The target is a bacterial lactoylglutathione lyase.

Target sequence: MIKGIHHISMKCGMAEELAKVREFYIELLGLKVIREWAEGMMIDTGNGLLEIFTNGDGTHCLGAIRHMALLTDDVDEIAAKVKAAGYEVFIEPNDKVIASNPPYPIRMAFCYGPLGEQVEFFMER

Starting antibody Fv, with the heavy and light chains each numbered sequentially: VH: EVQLVQSGAEVKKPGASVKVSCKASGFTIKYSLIHWVRQRPGQGLEWIGWIDAYTGKTMFDPKFQGKARITVDASISTAYLELSRLRSDDTAVYYCSRTHKQYWGQGTLVTVSS VL: AVVMTQTPLSLPVTLGQPASISCKSSQSLLGGNGNTYLNWFQQRPGQSPKRLIYLVSKRASGVPDRFSGSGSGTDFTLKISRVEAEDLGVYYCWQSVNDRPTFGQGTKLEIK

The two are predicted to dock like this:
């Protein structure tokens, strides 16, 4: 039986990228490393892990997987924080209603992460 | 504000060693990769090496391997470049840098003359 | 090591006119994640270097839009659409596709 997402994986090819990952996810976003080994680490997002490989294994551009959404209780605060740190917020905080049945009201923003990945900050309203 | 502040100019004789400091403020040096870059008079920029302050791992351009040593003391937010067996052609300005965020130290002139 | 070759090494310009600087790498700068790791730095006289462009074409914060970068693979170009006096100085391309980054030789932009 499938029990949920254990982790999503990204890869760094070099030390500069790994430093950027630590600066963004650990220092800026305040997430915690729960596992480290010679070729990688796992960062706890609260409801699943972000895995970072550092060994230069083959890398795929993200195609059909477009972004990662991180749940937060204050989208505006996080977006302002990452923007002040020099990251590009390419969709400013705004309200949306996903036209499901029932409707799903949200607030969200998007930035580019340290590896060029798309990161969404997301909250339910 | 984020700053990288380097130690002052040094005058050395050939064969001596020098240790240049680079103090970081406004960010956590522990999570950073710090580069050292040389610029000889009238010449371009030359990459020397980097240190990953989290792991202590270093990497060098081959021509600086065995000549340069890069260290970090995270407790005082300071990176160091040490050069040994100095020659007159080591006379240069030495920069520390966190290049992906546009932070460069002000440079440290090291003059090697007899 | 990845060799970065800039042309020209000296570029006399007239203020208000365009300028173009070439950078060629001895190897592809395409990383495993699909990004191309080519940067441009500006060094004004007596100052530390400053990043202008990263990932070939993205302007760093505060960089005027008269600066643009282009290229792919091993061939890259920095363009200034209209040169201003504050643009004088030396321009370096810089690759960071691997753990041993390297600079080009520099291109000095100076008044004709």
């Amino acid at each position: 039986m499938i029990k949920g997402i254990h982790h999503i994986s990204m890869k760094c090819g070099m030390a500069e990228e790994l430093a950027k990952v630590r600066e963004f996810y650990i220092e800026l976003l305040g997430l915690k490393v729960i596992r480290e080994w010679a070729e990688g680490m796992m960062i706890d997002t609260g409801n699943g892990l972000l895995e970072i490989f550092t060994n230069g294994d083959g890398t795929h551009c993200l195609g059909a997987i477009r972004h990662m959404a991180l749940l937060t209780d204050d989208v505006d605060e996080i977006a302002a924080k990452v923007k002040a740190a020099g990251y590009e917020v390419f969709i400013e905080p705004n309200d949306k209603v996903i036209a499901s049945n029932p409707p799903y009201p949200i607030r969200m923003a998007f930035c580019y992460g340290p590896l060029g990945e798309q990161v969404e900050f997301f909250m339910e309203r | 504000e984020v700053q990288l502040v380097q130690s002052g100019a040094e005058v050395k004789k050939p064969g001596a060693s020098v240790k240049v400091s680079c103090k970081a403020s406004g960010f956590t040096i522990k999570y950073s990769l710090i580069h050292w870059v040389r610029q000889r008079p009238g010449q371009g920029l030359e990459w020397i090496g980097w240190i990953d302050a989290y792991t202590g791992k270093t990497m060098f351009d081959p021509k600086f391997q065995g000549k340069a040593r890069i260290t970090v003391d995270a407790s005082i937010s300071t990176a160091y470049l040490e050069l040994s067996r100095l020659r007159s052609d080591d006379t240069a300005v030495y920069y520390c840098s966190r290049t992906h965020k546009q932070y460069w130290g002000q440079g440290t002139l090291v003059t090697v003359s007899s | 090591a990845v060799v970065m070759t800039q042309t020209p090494l000296s570029l006399p310009v007239t203020l208000g006119q365009p300028a173009s600087i070439s950078c060629k790498s001895s190897q592809s700068l395409l990383g495993g994640n699909g990004n191309t790791y080519l940067n441009w730095f500006q060094q004004r006289p007596g100052q530390s270097p400053k990043r202008l462009i990263y990932l070939v074409s993205k302007r760093a914060s505060g960089v005027p839009d008269r600066f643009s970068g282009s290229g792919s693979g091993t061939d890259f170009t920095l363009k200034i659409s209209r040169v201003e006096a504050e643009d004088l100085g030396v321009y370096y391309c810089w690759q960071s596709v691997n753990d041993r980054p390297t600079f080009g030789q520099g291109t000095k932009l100076e008044i004709k």

All structures and binding outcomes described here are computed predictions, not measurements.

The first mutant changes F to L at heavy position 27, L to I at heavy 33 and Y to H at light 37, and predicted affinity weakens sharply. In the parent sequence, heavy F27 only grazes target E27, but heavy L33 rests on target A15 and E16, and light Y37 lies against target M14 while hydrogen bonding to E17. The mutant has no reliable pose, so the damage cannot be assigned to one edit.

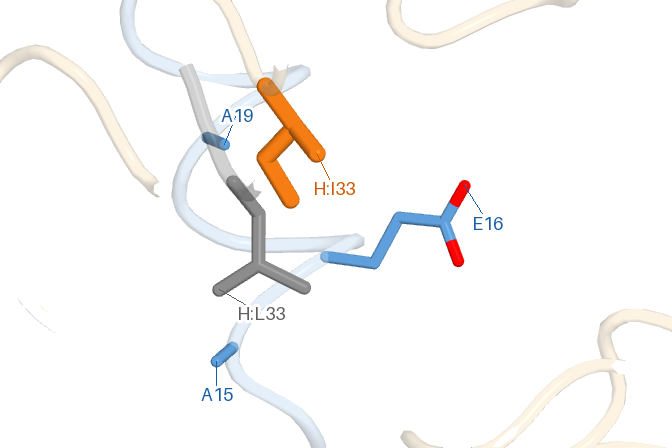
L to I at heavy 33 beside target A15, E16 and A19, with the old side chain gray, the new one orange and target residues blue. The close-ups each come from a single predicted structure, whose polar contacts are dashed; only those that persist from model to model count as bonds in the text.

With Y to L at heavy 31 and G to L at light 32 installed, the binder is predicted to be about equivalent. Heavy L31 keeps the tyrosine's packing on target R22 and I26, adding contact with E27 and a backbone hydrogen bond to R22. Light L32 reaches target D57, and light K58 gains a salt bridge to target E88. An aromatic ring seems dispensable at heavy 31, but the parent sequence stays.

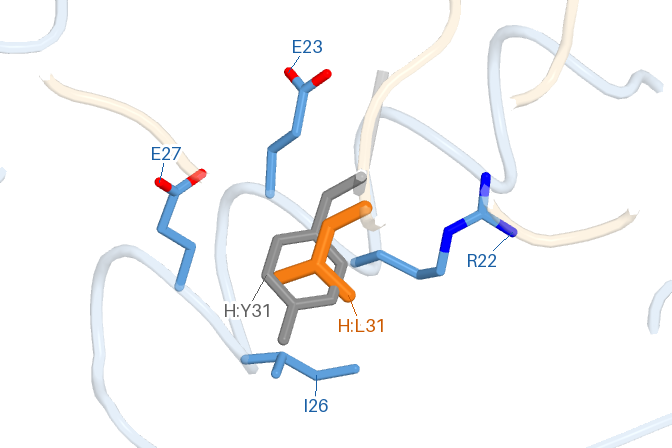
Y to L at heavy 31, with target R22, E23, I26 and E27.

For the mutant with Y to R at heavy 31 and Y to H at light 37, computed affinity declines steeply, and no dependable pose emerges. Arginine would bring positive charge beside target R22. The shorter histidine, now in its second poor mutant, may be unable to reach target E17.

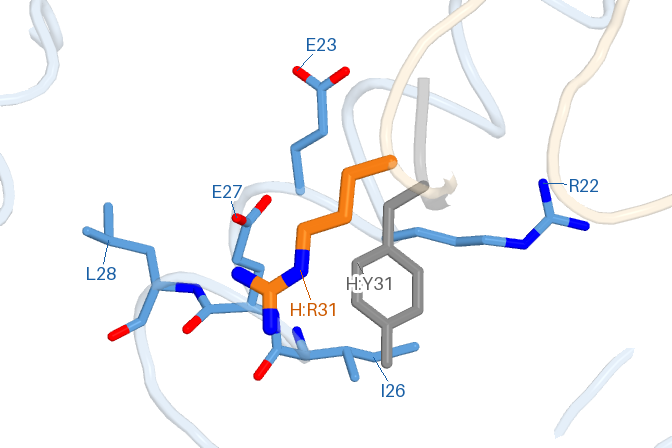
Y to R at heavy 31, overlaid on the parent pose near target R22, I26 and E27.

Where L to D at heavy 33 and N to I at light 33 are made, predicted affinity falls far. The pose is uncertain, but both edits look chemically costly. Aspartate would place negative charge beside target E16, and isoleucine cannot reproduce the side-chain hydrogen bond from light N33 to target E17.

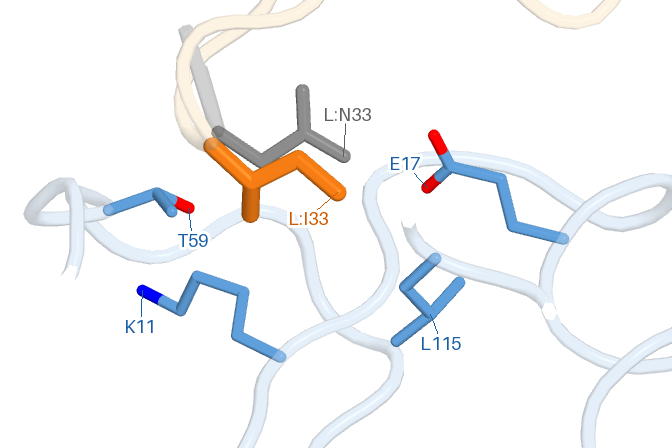
N to I at light 33, overlaid on the parent pose near target E17 and T59.

The next mutant carries H to F at heavy 100, K to L at heavy 101 and N to Y at light 35. The predicted outcome is an improvement. Heavy H100 touches target K20 and hydrogen bonds to E23, whereas F100 spreads across target M14, E16 and K20 and makes a backbone hydrogen bond to E16. Heavy L101 gives up the lysine's bond to the target A85 backbone. Light 35, previously without steady contact, now packs against target L115 and G116 and bonds to the G116 backbone.

Elsewhere, heavy L33 gains target A19 and light K58 pairs with target E88, while light N33 loses target T59. Broader packing by the two rings plausibly outweighs the lost bonds, though no edit is tested alone. This mutant becomes the parent sequence.

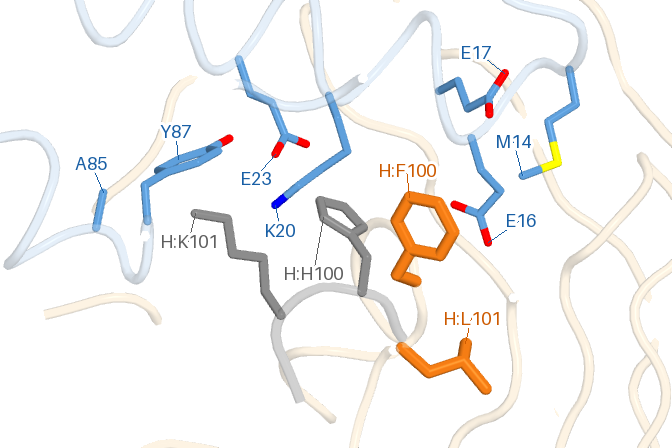
H to F at heavy 100 and K to L at heavy 101, with target M14, E16, K20, E23 and A85.

With L to I at heavy 33 and Y to F at light 35, predicted affinity weakens greatly, leaving no trustworthy pose. Phenylalanine lacks the hydroxyl that probably bonds to target G116, yet the starting design docks without that bond. Suspicion therefore leans toward isoleucine, whose branch near the backbone may fit poorly against target A15, E16 and A19.

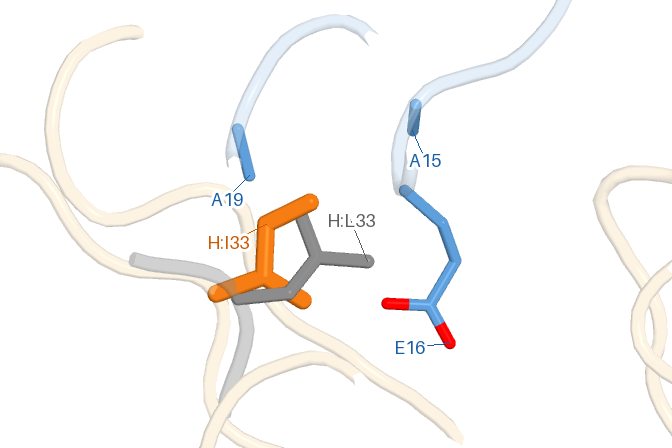
L to I at heavy 33, overlaid on the parent pose near target A15, E16 and A19.

Installing F to Y at heavy 27, F to D at heavy 100 and Q to I at heavy 102 gives a far inferior binder in the model, with no settled pose. Heavy F27 and Q102 make only glancing contacts in the parent sequence. The likelier cause is aspartate, which replaces a well-packed ring with negative charge near target E16 and E17.

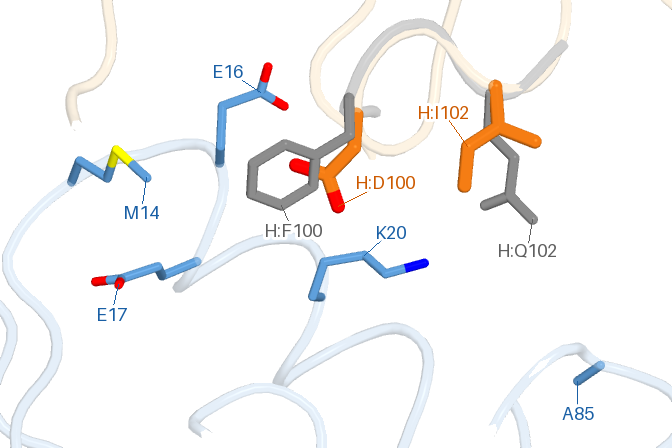
F to D at heavy 100 and Q to I at heavy 102, overlaid on the parent pose near target M14, E16, E17 and K20.

For the mutant with L to N at heavy 33, T to M at heavy 55 and F to W at heavy 100, expected affinity declines severely. No convincing complex forms. Heavy T55 only brushes target R22, but the other two positions both press on target E16, where asparagine may offer too little nonpolar surface and tryptophan too much bulk.

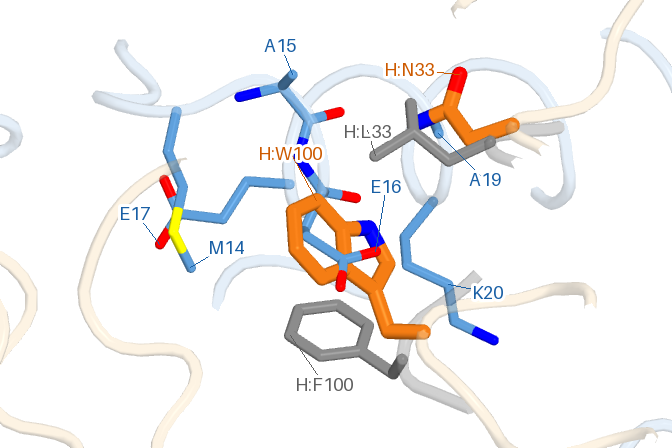
L to N at heavy 33 and F to W at heavy 100, overlaid on the parent pose near target M14, A15, E16 and K20.

Where T to R at heavy 99 and F to P at heavy 100 are made, modelled affinity drops sharply and the pose is unresolved. Heavy T99 fits against target E16 and K20 and hydrogen bonds to E23, in a space that may be too tight for arginine. Proline removes the aromatic ring and the backbone NH, and may also distort the loop.

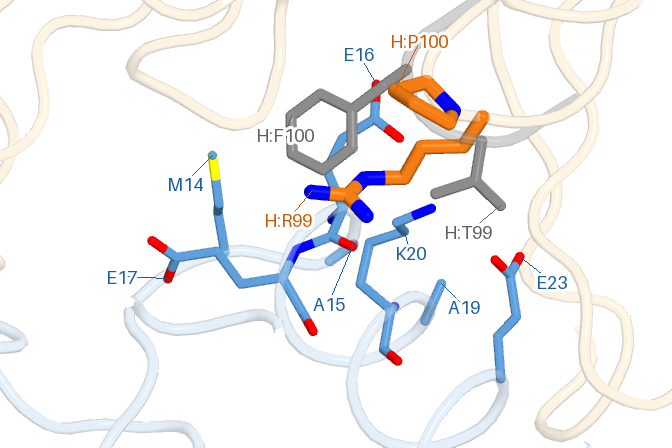
T to R at heavy 99 and F to P at heavy 100, overlaid on the parent pose near target M14, E16, K20 and E23.

Two edits are made next, Y to K at heavy 31 and F to L at heavy 100. The predicted result is a large decline, without a credible pose. Lysine, like arginine before it, may be repelled by target R22. Leucine remains hydrophobic but may not span target M14, E16 and K20 as a flat ring does.

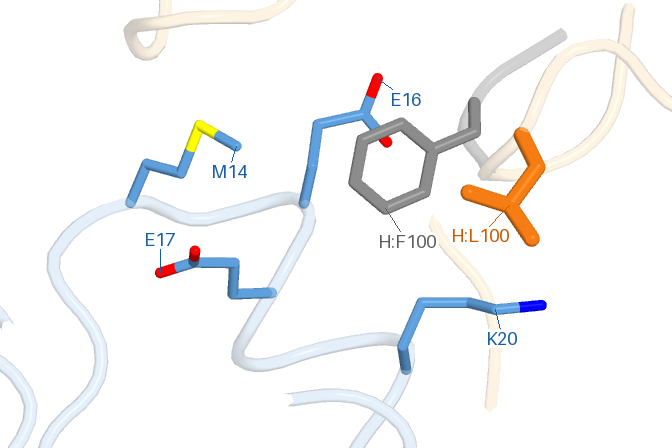
F to L at heavy 100, overlaid on the parent pose near target M14, E16, E17 and K20.

Changing Y to N at heavy 31 and D to F at heavy 52 weakens predicted affinity greatly, although a pose survives. Heavy N31 hydrogen bonds to target R22 but loses I26 and E27. Heavy F52 packs on target L18 and A19 in place of the salt bridge to R22. Heavy Y54 and T99 pick up contacts, but heavy H35 loses its bond to target E16, and T99 leaves target E16 and K20. The new contacts apparently cannot replace the charge pair and the original fit along the helix.

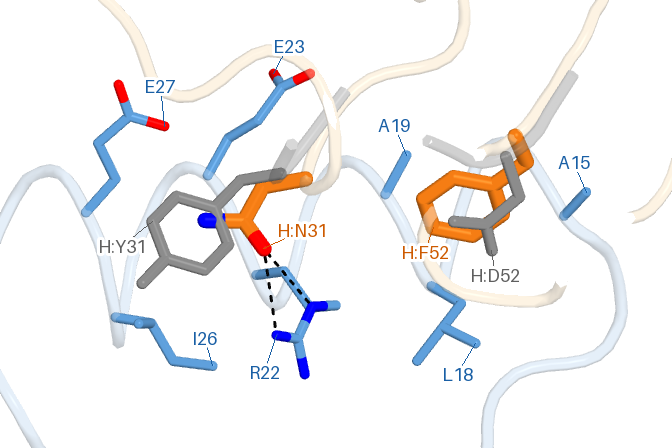
Y to N at heavy 31 and D to F at heavy 52, with target L18, A19, R22, I26 and E27.

With G to S at light 32 and G to R at light 34 installed, the binder is predicted to be superior. Light G32 only skims the target loop from D57 to H60, whereas S32 hydrogen bonds to the D57 backbone. Light N33 regains target T59, and light Y35 meets target H60. Light 34 has no steady contact before or after, so any contribution is probably indirect, perhaps through loop shape or attraction to an acidic surface. Both edits enter the parent sequence.

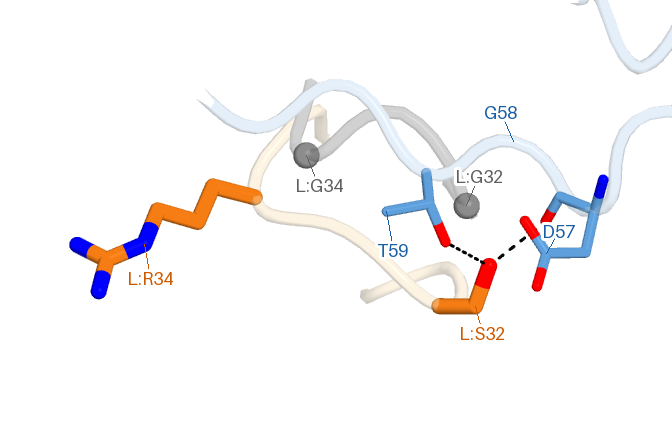
G to S at light 32 and G to R at light 34, with the earlier binder overlaid on the new pose near target D57, G58 and T59.

For the mutant with S to W at heavy 32 and Y to D at heavy 54, computed affinity declines heavily and no firm pose is found. Tryptophan may crowd the site where heavy S32 hydrogen bonds to target E23. Heavy Y54 packs on target R22 and E36 and bonds to E36, whose charge would likely repel aspartate.

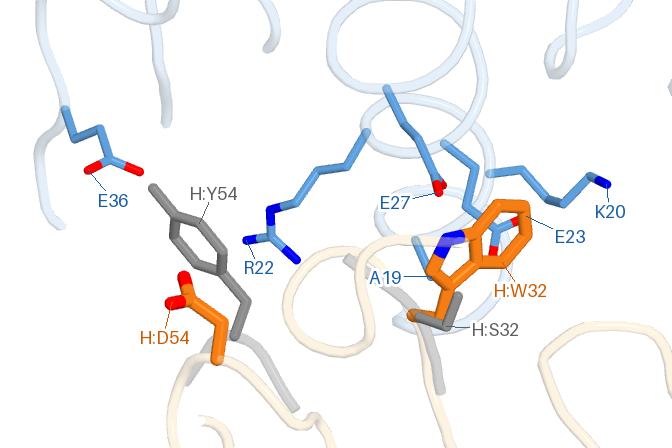
S to W at heavy 32 and Y to D at heavy 54, overlaid on the parent pose near target R22, E23 and E36.

Where L to V at light 38 and V to T at light 56 are made, predicted affinity climbs. Neither position contacts the target steadily, before or after. The only gain is a distant backbone hydrogen bond between heavy Y31 and target R22, so the contacts do not readily explain the result. Both edits are carried forward.

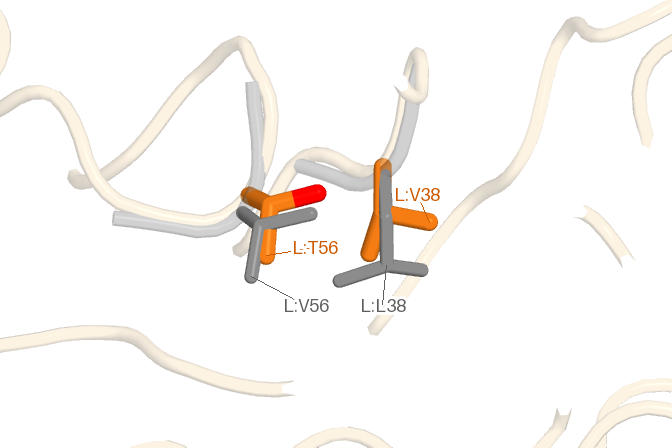
L to V at light 38 and V to T at light 56, with no target residue close enough to draw.

The binder next receives Y to E at heavy 54 and N to V at light 98. The predicted outcome is a steep decline, with no reliable pose. Light N98 has only marginal contact with target M14. The stronger suspect is glutamate, which again trades the ring and hydroxyl of heavy Y54 for negative charge facing target E36.

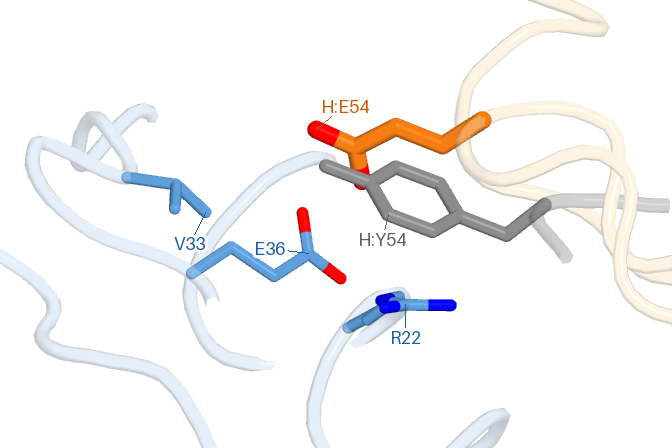
Y to E at heavy 54, with target R22, V33 and E36.

Changing T to K at heavy 28 and Y to R at light 35 leaves predicted affinity about as it is. Heavy K28 keeps the backbone hydrogen bond to target E27 but loses threonine's side-chain bond. Light R35 exchanges packing on target G116 for H60 and L115, and bonds to the P114 backbone. Light D99 gains a bond to the target E16 backbone, while heavy Y31 loses its bond to target R22 and heavy F100 loses target M14. Gains and losses appear to cancel, and the parent sequence stands.

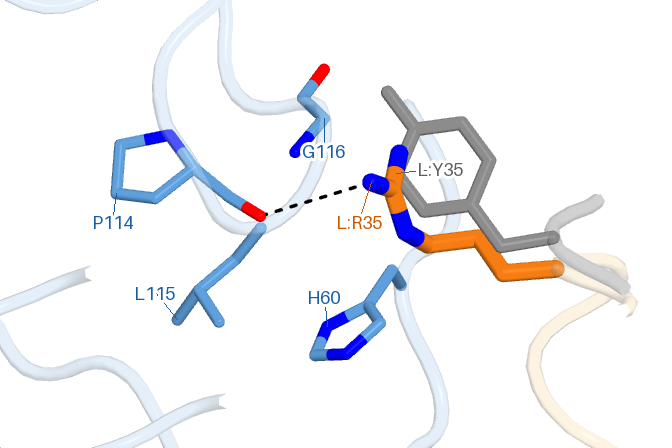
Y to R at light 35, with target H60, P114, L115 and G116.

The best design thus carries heavy F100 and L101 with light S32, R34, Y35, V38 and T56. It is predicted to bind far better than the starting antibody, through a confidently modelled interface.

Final sequence: VH: EVQLVQSGAEVKKPGASVKVSCKASGFTIKYSLIHWVRQRPGQGLEWIGWIDAYTGKTMFDPKFQGKARITVDASISTAYLELSRLRSDDTAVYYCSRTFLQYWGQGTLVTVSS VL: AVVMTQTPLSLPVTLGQPASISCKSSQSLLGSNRYTYVNWFQQRPGQSPKRLIYLTSKRASGVPDRFSGSGSGTDFTLKISRVEAEDLGVYYCWQSVNDRPTFGQGTKLEIK

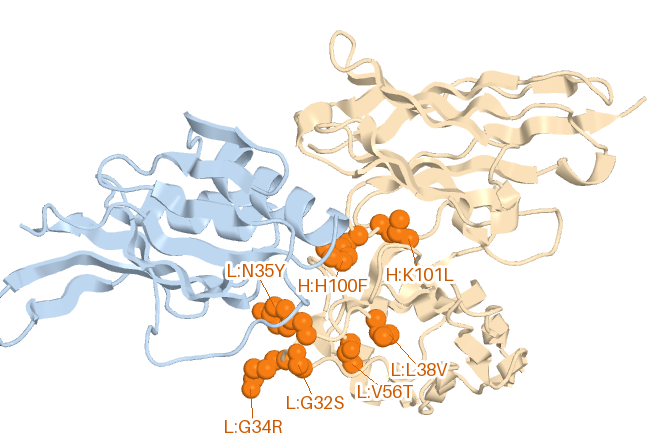
The final complex, with the target pale blue, the binder pale orange and side chains that differ from the start as orange spheres.

The predictions favor a binder that fits closely along the target's helical stretch from A15 to E27 and covers the adjoining M14. Phenylalanine at heavy 100 and leucine at heavy 33 supply central packing, helped by heavy W50, and tyrosine or leucine at heavy 31 covers target R22 and I26. Polar partners meet the charged side chains: heavy H35 for target E16, light Y37 for E17, heavy D52 for R22, heavy S32, R98 and T99 for E23, heavy T28 and R98 for E27, heavy Y54 for E36 and light K58 for E88. At the edge, light S32 and N33 hydrogen bond to the target loop around G58 and T59, while light 35 accommodates tyrosine or arginine.

The predictions disfavor mutants with acidic residues at heavy 33, 54 or 100, basic residues at heavy 31, or bulky ones at heavy 32 or 99. They also disfavor those that lose heavy D52 or replace heavy L33, heavy F100 or light Y37, even conservatively. Because every edit is tested alongside others, these preferences remain inferences.